Target, the ribosomal protein acetylating enzyme of Fructilactobacillus florum: MSPIKIDHELSLRLPDVASDAPALFAQLAASRTTIAKWLPWADQITSPEQEATFLRMSKQDRGLLLVITADQRPVGMVSFNRFMNEQREAEVGYWLGNQVTGRGIMHRSLQALCEYGFANYPLEKIWVKVAVDNVASNAVVRGAGFQLKTVKPQALELHGRFHDENWWLLQATDFKPKRVSEKG

Starting minibinder: MEREREIYERIRREFREGKLNFFEAAEGILGLNEALEILEEAEKTEETEKLKEKVDDLADEIMDNFFRLNR

Predicted starting complex, target first:
Amino acid sequence: MSPIKIDHELSLRLPDVASDAPALFAQLAASRTTIAKWLPWADQITSPEQEATFLRMSKQDRGLLLVITADQRPVGMVSFNRFMNEQREAEVGYWLGNQVTGRGIMHRSLQALCEYGFANYPLEKIWVKVAVDNVASNAVVRGAGFQLKTVKPQALELHGRFHDENWWLLQATDFKPKRVSEKG
Amino acid sequence: MEREREIYERIRREFREGKLNFFEAAEGILGLNEALEILEEAEKTEETEKLKEKVDDLADEIMDNFFRLNR
Repeated sequence: MSPIKIDHELSLRLPDVASDAPALFAQLAASRTTIAKWLPWADQITSPEQEATFLRMSKQDRGLLLVITADQRPVGMVSFNRFMNEQREAEVGYWLGNQVTGRGIMHRSLQALCEYGFANYPLEKIWVKVAVDNVASNAVVRGAGFQLKTVKPQALELHGRFHDENWWLLQATDFKPKRVSEKG
Repeated sequence: MEREREIYERIRREFREGKLNFFEAAEGILGLNEALEILEEAEKTEETEKLKEKVDDLADEIMDNFFRLNR
């Protein structure tokens, strides 16, 4: 898979485990409290070696995990965590280091992942599931063109407590007819 | 190929029983998948392809468990 170039500063690419694991671990460690609040797995990666094991595993499973690079530096990840092939659906996960938030990076990265997914996989639907109270993540998903489809009560367990979960949907048909400015 | 099948069954059992954490299970899967890729390059068989698909299924289960917020 060739890198997905979003613009001059931003791209998505497959992990280079040796170089990316230390860099991504540093981003994760610097942002751990914020990330782990909503993504408890972040607490399970406590060394660059564990990050490397995770990256190797992500290349063996049937998901797709891409490193977000800003100015050629790894700053986070976007992924199709799960393909539901019989349903022609996928579920997305993501995270970004705290020092690079507020620059539209995740918004653009999520759009690029979805564009790649619809173009390269037989997908009809892409889902993002976000805790209702995760204001920043819900704003990213809405800004990327997802439609809130349903709210699932108590669907998400975080740190021993259940949370309501927004199920956001992007359909292939909605993605293709987005060019409103081209009418005419 | 019998050794590779036995390794798969042990990883699957021990992971589901909670005896392996994510990293222990992942190292087992990575090693097993490397062995199966070598066997497949030497001789592509229906048996090897079938076990490789089972290993892929287990890898998906291990990753899904890691990402699940209620685990």

All structures and binding effects here are model predictions, and experiments might show otherwise.

## Design 1: position 67

Q: The binder's Phe67, in helix 3, packs against target Phe54 and Asn81. Is Phe67→Leu predicted to be deleterious to binding?

A: No, it is predicted to be advantageous, and becomes the running best. Leu67 keeps those partners and adds target Trp41, as does binder Leu69. A compact, branched hydrophobe probably fits better than a ring.

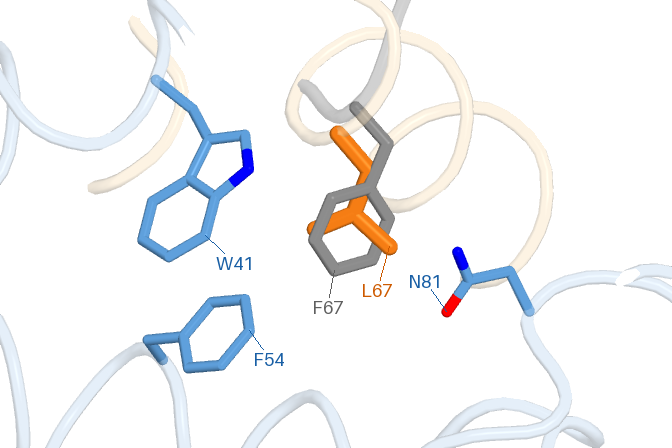
Phe67→Leu beside target Trp41, Phe54 and Asn81, with the old side chain gray, the new one orange and target residues blue. The close-ups each come from a single predicted structure, whose polar contacts are dashed; only those that persist from model to model count as bonds in the text.

## Design 2: position 67

Q: Binder Leu67 now touches target Trp41, Phe54 and Asn81. Leu67→Met: good idea or bad idea?

A: Bad idea; predicted binding drops. Met67 holds only Phe54, and binder Leu69 leaves Trp41. Greasiness alone seems insufficient without leucine's shape.

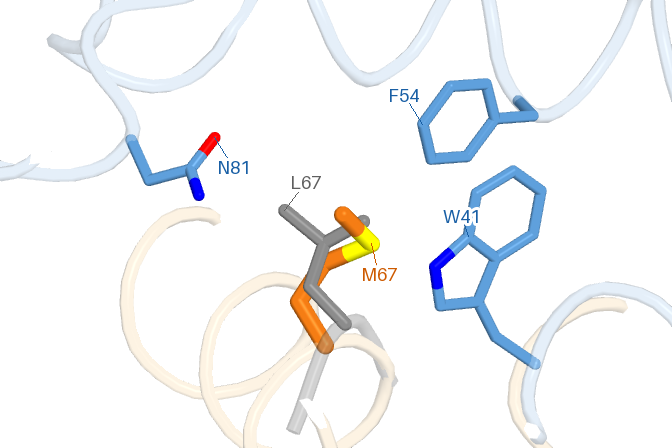
Leu67→Met with target Trp41, Phe54 and Asn81.

## Design 3: position 22

Q: Binder Phe22, in helix 2, rests on target Phe54 and Met57. Does Phe22→His push predicted affinity up or down?

A: Sharply down. His22 finds no steady partner, and binder Ile62 and Met63 also lose contacts. The smaller, polar ring likely covers this hydrophobic patch poorly.

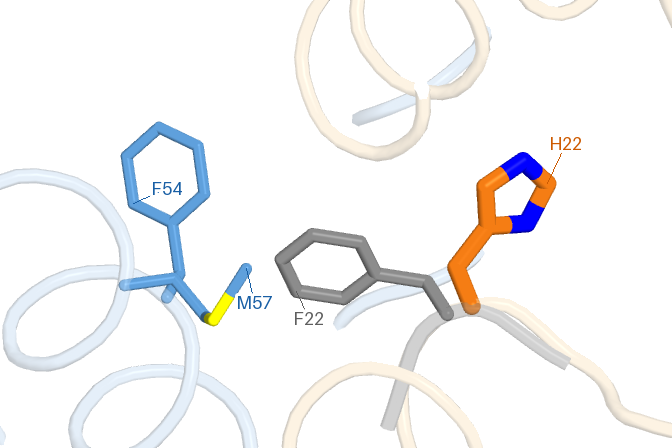
Phe22→His with target Phe54 and Met57.

## Design 4: position 67

Q: Binder Leu67 sits against target Trp41, Phe54 and Asn81. Would you rate Leu67→Lys positive, negative or null for predicted affinity?

A: Negative, most likely. Lys67 packs on Phe54 and hydrogen-bonds to Asn81 but misses Trp41. The bond apparently cannot repay lost packing and a charge beside aromatic rings.

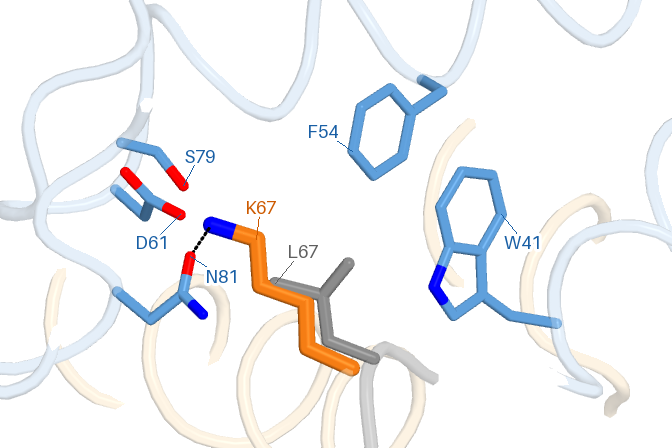
Leu67→Lys with target Trp41, Phe54, Asp61, Ser79 and Asn81.

## Design 5: position 30

Q: Binder Leu30, in helix 2, packs on target Arg56, Met57 and Gln60. Does Leu30→Gln weaken the modelled interaction?

A: Yes, the model has it weakening. Gln30 retains only Arg56. Hydrogen bonds from binder Glu27 to target Thr53 and binder Asn33 to target Gln60 vanish, despite gains along helix 3. Leucine probably keeps helix 2 seated.

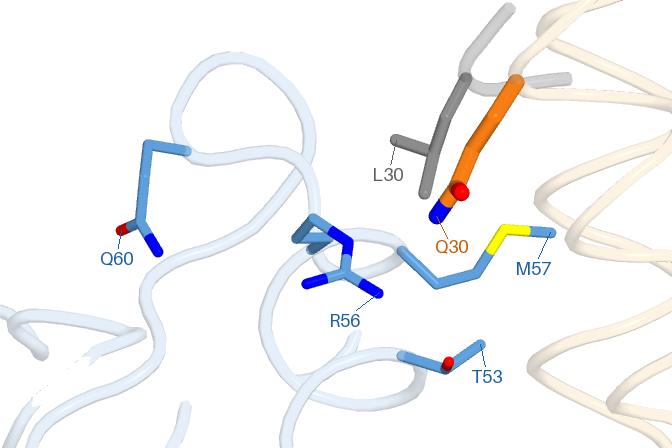
Leu30→Gln with target Thr53, Arg56, Met57 and Gln60.

## Design 6: positions 30 and 59

Q: Binder Leu30 lies on target Arg56, Met57 and Gln60, while binder Ala59, in helix 3, grazes target Met57, Gln60 and Asp61. Is Leu30→Gln with Ala59→Glu worth pursuing?

A: No, it is predicted to bind far worse than the running best. Glu59 packs on Met57 and forms a salt bridge with target Lys59, but the pose shifts and Gln30 has no steady contact. The drop exceeds that of Leu30→Gln alone, so the bulkier glutamate may help dislodge the binder.

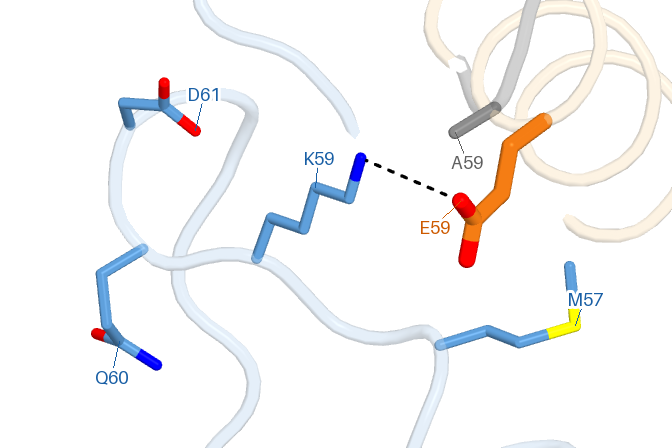
Ala59→Glu with target Met57, Lys59, Gln60 and Asp61.

## Design 7: position 67

Q: Binder Leu67 contacts target Trp41, Phe54 and Asn81. Is Leu67→Gln expected to be deleterious?

A: Yes, deleterious in the prediction. Gln67 keeps Phe54 and hydrogen-bonds to Asn81. Like phenylalanine, methionine and lysine, it misses Trp41, which may explain leucine's advantage.

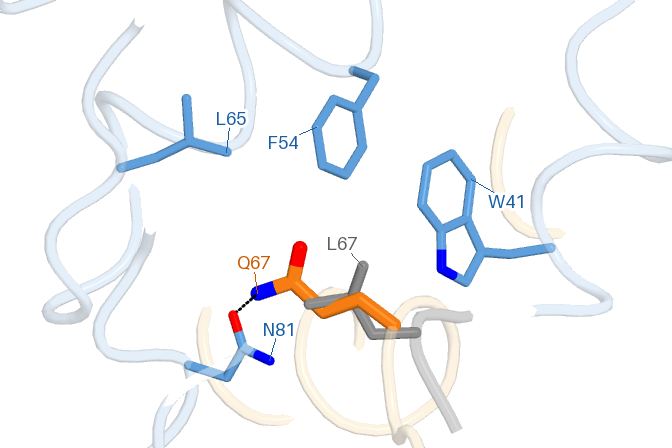
Leu67→Gln with target Trp41, Phe54, Leu65 and Asn81.

## Design 8: position 68

Q: Arg68, in the binder's tail loop, forms a salt bridge with target Glu91 but lies near target Lys129, another positive charge. Arg68→Asn: good idea or bad?

A: Good idea; predicted affinity rises, and this becomes the running best. Asn68 only brushes target Leu156, Glu157 and Leu158. Binder Leu69 trades target Trp41 for Asn81 and a backbone hydrogen bond to Arg82, and binder Arg71 reaches target Glu165. Removing the repulsion may let the tail settle.

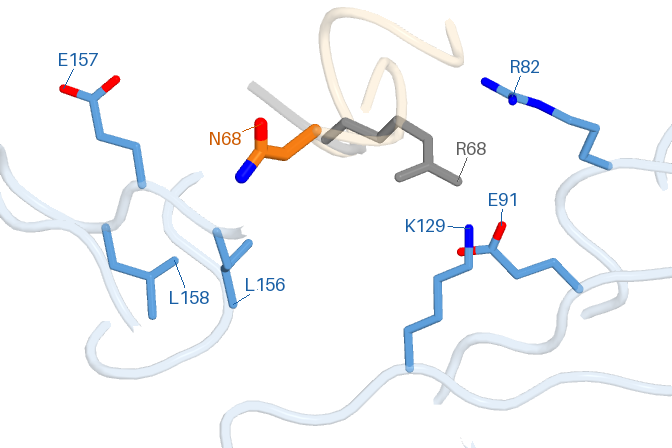
Arg68→Asn with target Arg82, Glu91, Lys129, Leu156, Glu157 and Leu158.

## Design 9: position 26

Q: Binder Ala26, in helix 2, packs on target Met57. Which way does Ala26→Leu move predicted affinity?

A: Far down. The model cannot place the binder reliably, leaving no contacts to read. Presumably there is no room for leucine against Met57.

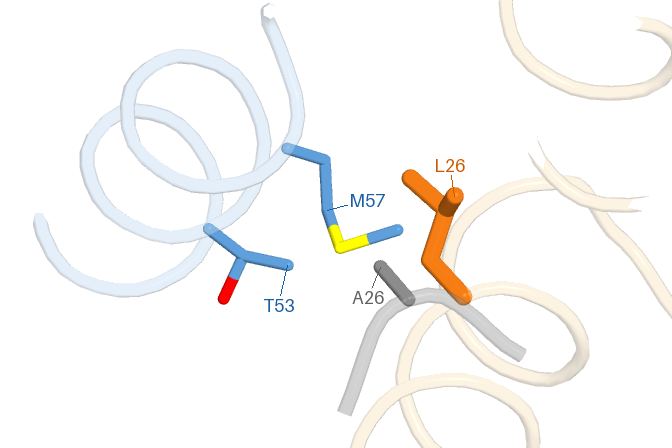
Ala26→Leu with target Thr53 and Met57.

## Design 10: position 64

Q: Binder Asp64, in helix 3, makes a salt bridge with target Arg82. Is Asp64→Leu positive, negative or null for predicted affinity?

A: Positive, most likely, and it becomes the running best. Leu64 packs on Arg82, and binder Glu53 gains a salt bridge to target Arg62 as binder Asp60 loses its own. Arginine's long carbon stem can welcome a hydrophobe, and leucine may also steady the helix.

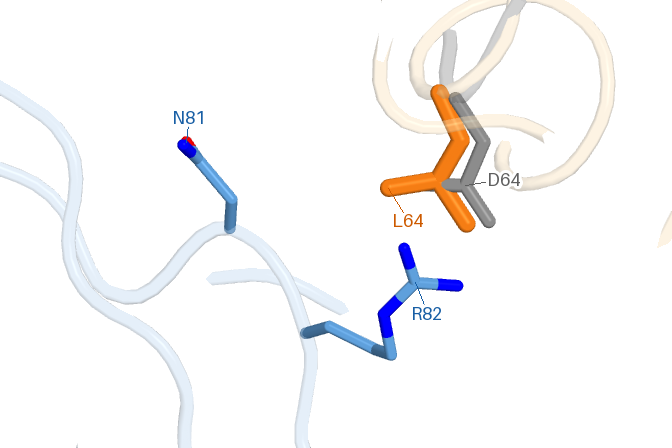
Asp64→Leu with target Asn81 and Arg82.

## Design 11: position 6

Q: Binder Glu6, in helix 1, has no steady target contact. Does Glu6→Arg weaken the modelled interaction?

A: No, the prediction is essentially unaffected, and the running best stays. Arg6 finds no partner either, probably being too distant for its charge to matter.

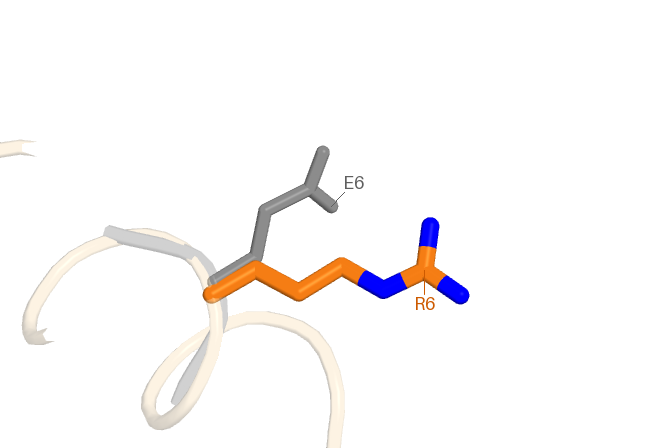
Glu6→Arg, with no target residue close enough to draw.

## Design 12: positions 26 and 60

Q: Binder Ala26 touches target Met57. Binder Asp60, in helix 3, packs on target Arg62 and the like-charged Asp61, and hydrogen-bonds to Arg62's backbone. Is Ala26→Ile with Asp60→Lys worth pursuing?

A: No, predicted binding is far worse, and no reliable complex emerges. Crowding at position 26 is plausible, but this design cannot separate the mutations.

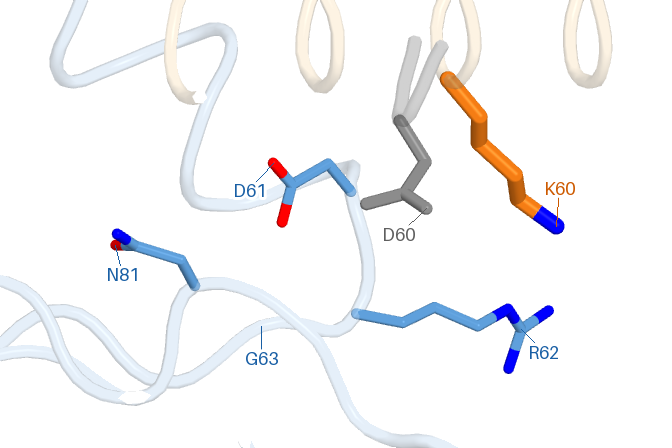
Asp60→Lys with target Asp61, Arg62, Gly63 and Asn81.

## Design 13: position 69

Q: Leu69, in the binder's tail, packs on target Asn81 while its backbone bonds to target Arg82. Is Leu69→Gln predicted to be deleterious?

A: Yes, predicted binding suffers. Gln69 hydrogen-bonds to target Gln44 instead, and binder Asn68 loses a hydrogen bond to the backbone of target Glu157. Leucine seems to pin the tail against the target's strands.

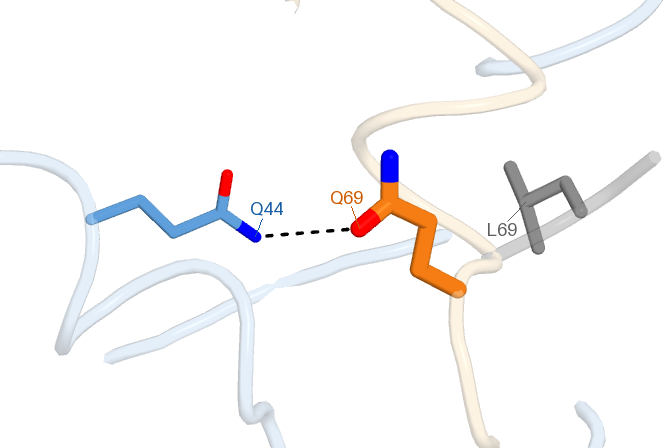
Leu69→Gln with target Gln44, the old binder laid onto the new pose.

## Design 14: position 33

Q: Binder Asn33, in helix 2, packs on and hydrogen-bonds to target Gln60. Asn33→Ala: good idea or bad?

A: Neither, really. Predicted binding holds steady, and Asn33 stays. Ala33 hardly reaches Gln60 and binder Ile29 loses its packing, while binder Arg71 bonds to the backbone of target Ala155. Either the changes offset or the original bond adds little.

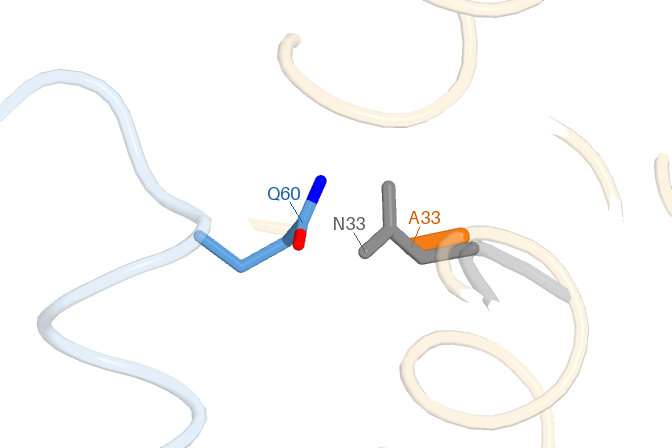
Asn33→Ala with target Gln60.

## Design 15: position 26

Q: Binder Ala26 sits on target Met57. Does Ala26→Ile alone push predicted affinity up or down?

A: Steeply down, again without a trustworthy pose. As with leucine, bulk is the likely problem. Isoleucine suffices to explain design 12, leaving the effect of Asp60→Lys unknown.

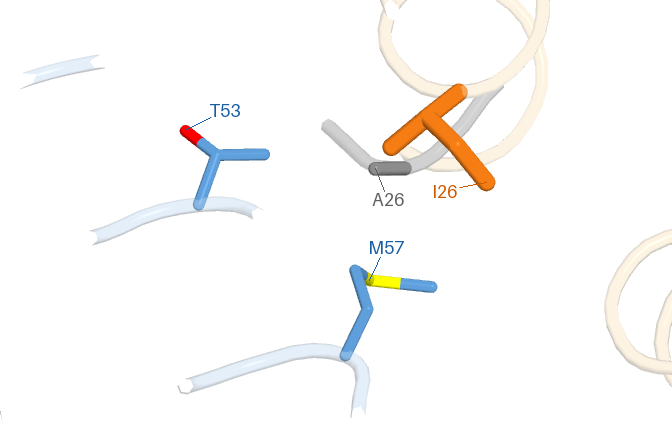
Ala26→Ile with target Thr53 and Met57.

## Design 16: position 66

Q: Binder Phe66, in helix 3, packs among target Trp41, Gln44, Ile45 and Phe54. How would you rate Phe66→Val for predicted affinity?

A: Most likely strongly negative. Val66 merely skims Trp41, Gln44 and Phe54 and misses Ile45. It appears too short to fill the space the ring occupied.

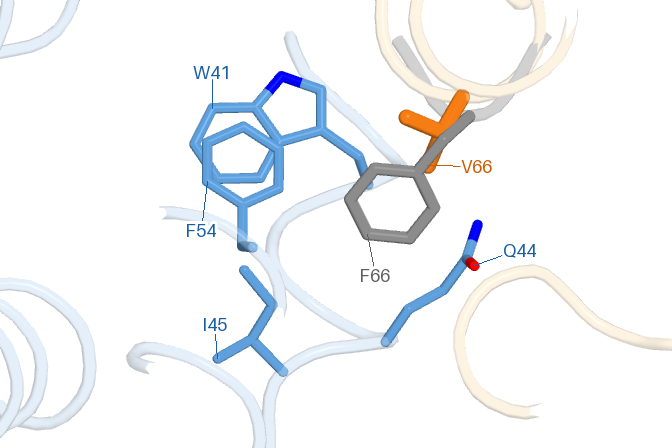
Phe66→Val with target Trp41, Gln44, Ile45 and Phe54.

## Design 17: positions 7 and 56

Q: Binder Ile7, in helix 1, has no steady target contact. Binder Asp56, in helix 3, hydrogen-bonds to target Gln60 and forms a salt bridge with target Arg62. Does Ile7→Thr with Asp56→Lys weaken the modelled interaction?

A: No, it is predicted to tighten, and both mutations enter the running best. Thr7 stays off the target. Lys56 packs on target Asp61 and Arg62, despite sharing the arginine's charge. That packing may help, but the contacts do not clearly explain the gain, and neither mutation is tested alone.

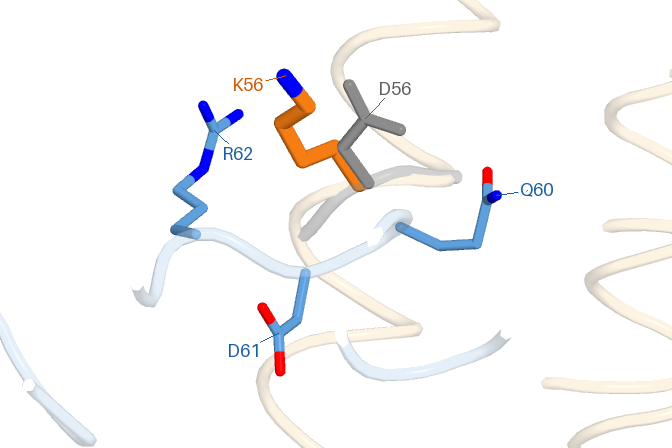
Asp56→Lys with target Gln60, Asp61 and Arg62.

## Design 18: position 22

Q: Binder Phe22 covers target Phe54 and Met57. Is Phe22→Leu worth pursuing?

A: No, it is predicted to bind much worse. Like histidine, leucine makes no lasting contact. The site seems to need phenylalanine's reach as well as its hydrophobicity.

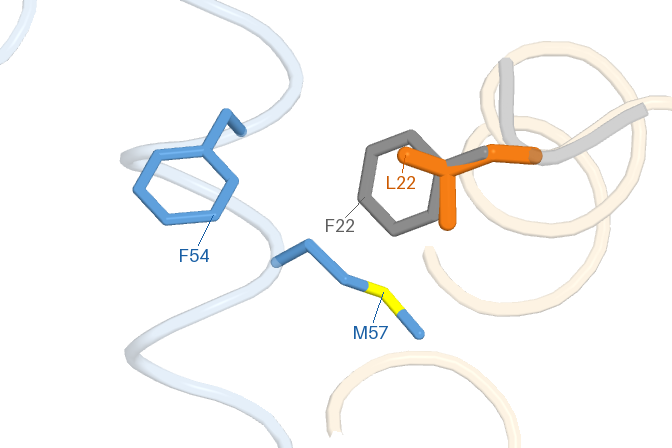
Phe22→Leu with target Phe54 and Met57.

## What the predictions favor

The overall best is design 17, which carries Ile7→Thr, Asp56→Lys, Asp64→Leu, Phe67→Leu and Arg68→Asn and is predicted to bind far better than the start.

Final binder: MERERETYERIRREFREGKLNFFEAAEGILGLNEALEILEEAEKTEETEKLKEKVKDLADEIMLNFLNLNR

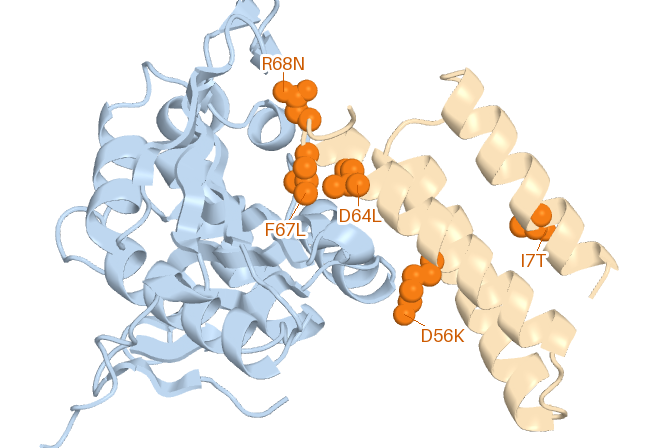
The final complex, target pale blue and binder pale orange, with side chains that differ from the start as orange spheres.

The predictions favor close hydrophobic packing over the target's Trp41, Phe54 and Met57. On the binder, that means large aromatic rings at 22 and 66, a small alanine at 26, and leucine at 30 and 67. Binder Phe23, Ile29, Ile62 and Met63 also pack on this face, though they are never varied.

Toward the target's Asn81 and Arg82, the model prefers binder leucines at 64 and 69, with neutral asparagine over arginine at 68. Lys56 and Thr7 are supported only as a pair, while positions 6 and 33 tolerate the mutations tried.

The predictions argue against adding bulk at binder position 26, shrinking 22 or 66, and putting polar side chains at 30, 67 or 69. Against this target, a new hydrogen bond or salt bridge is not expected to make up for lost hydrophobic fit.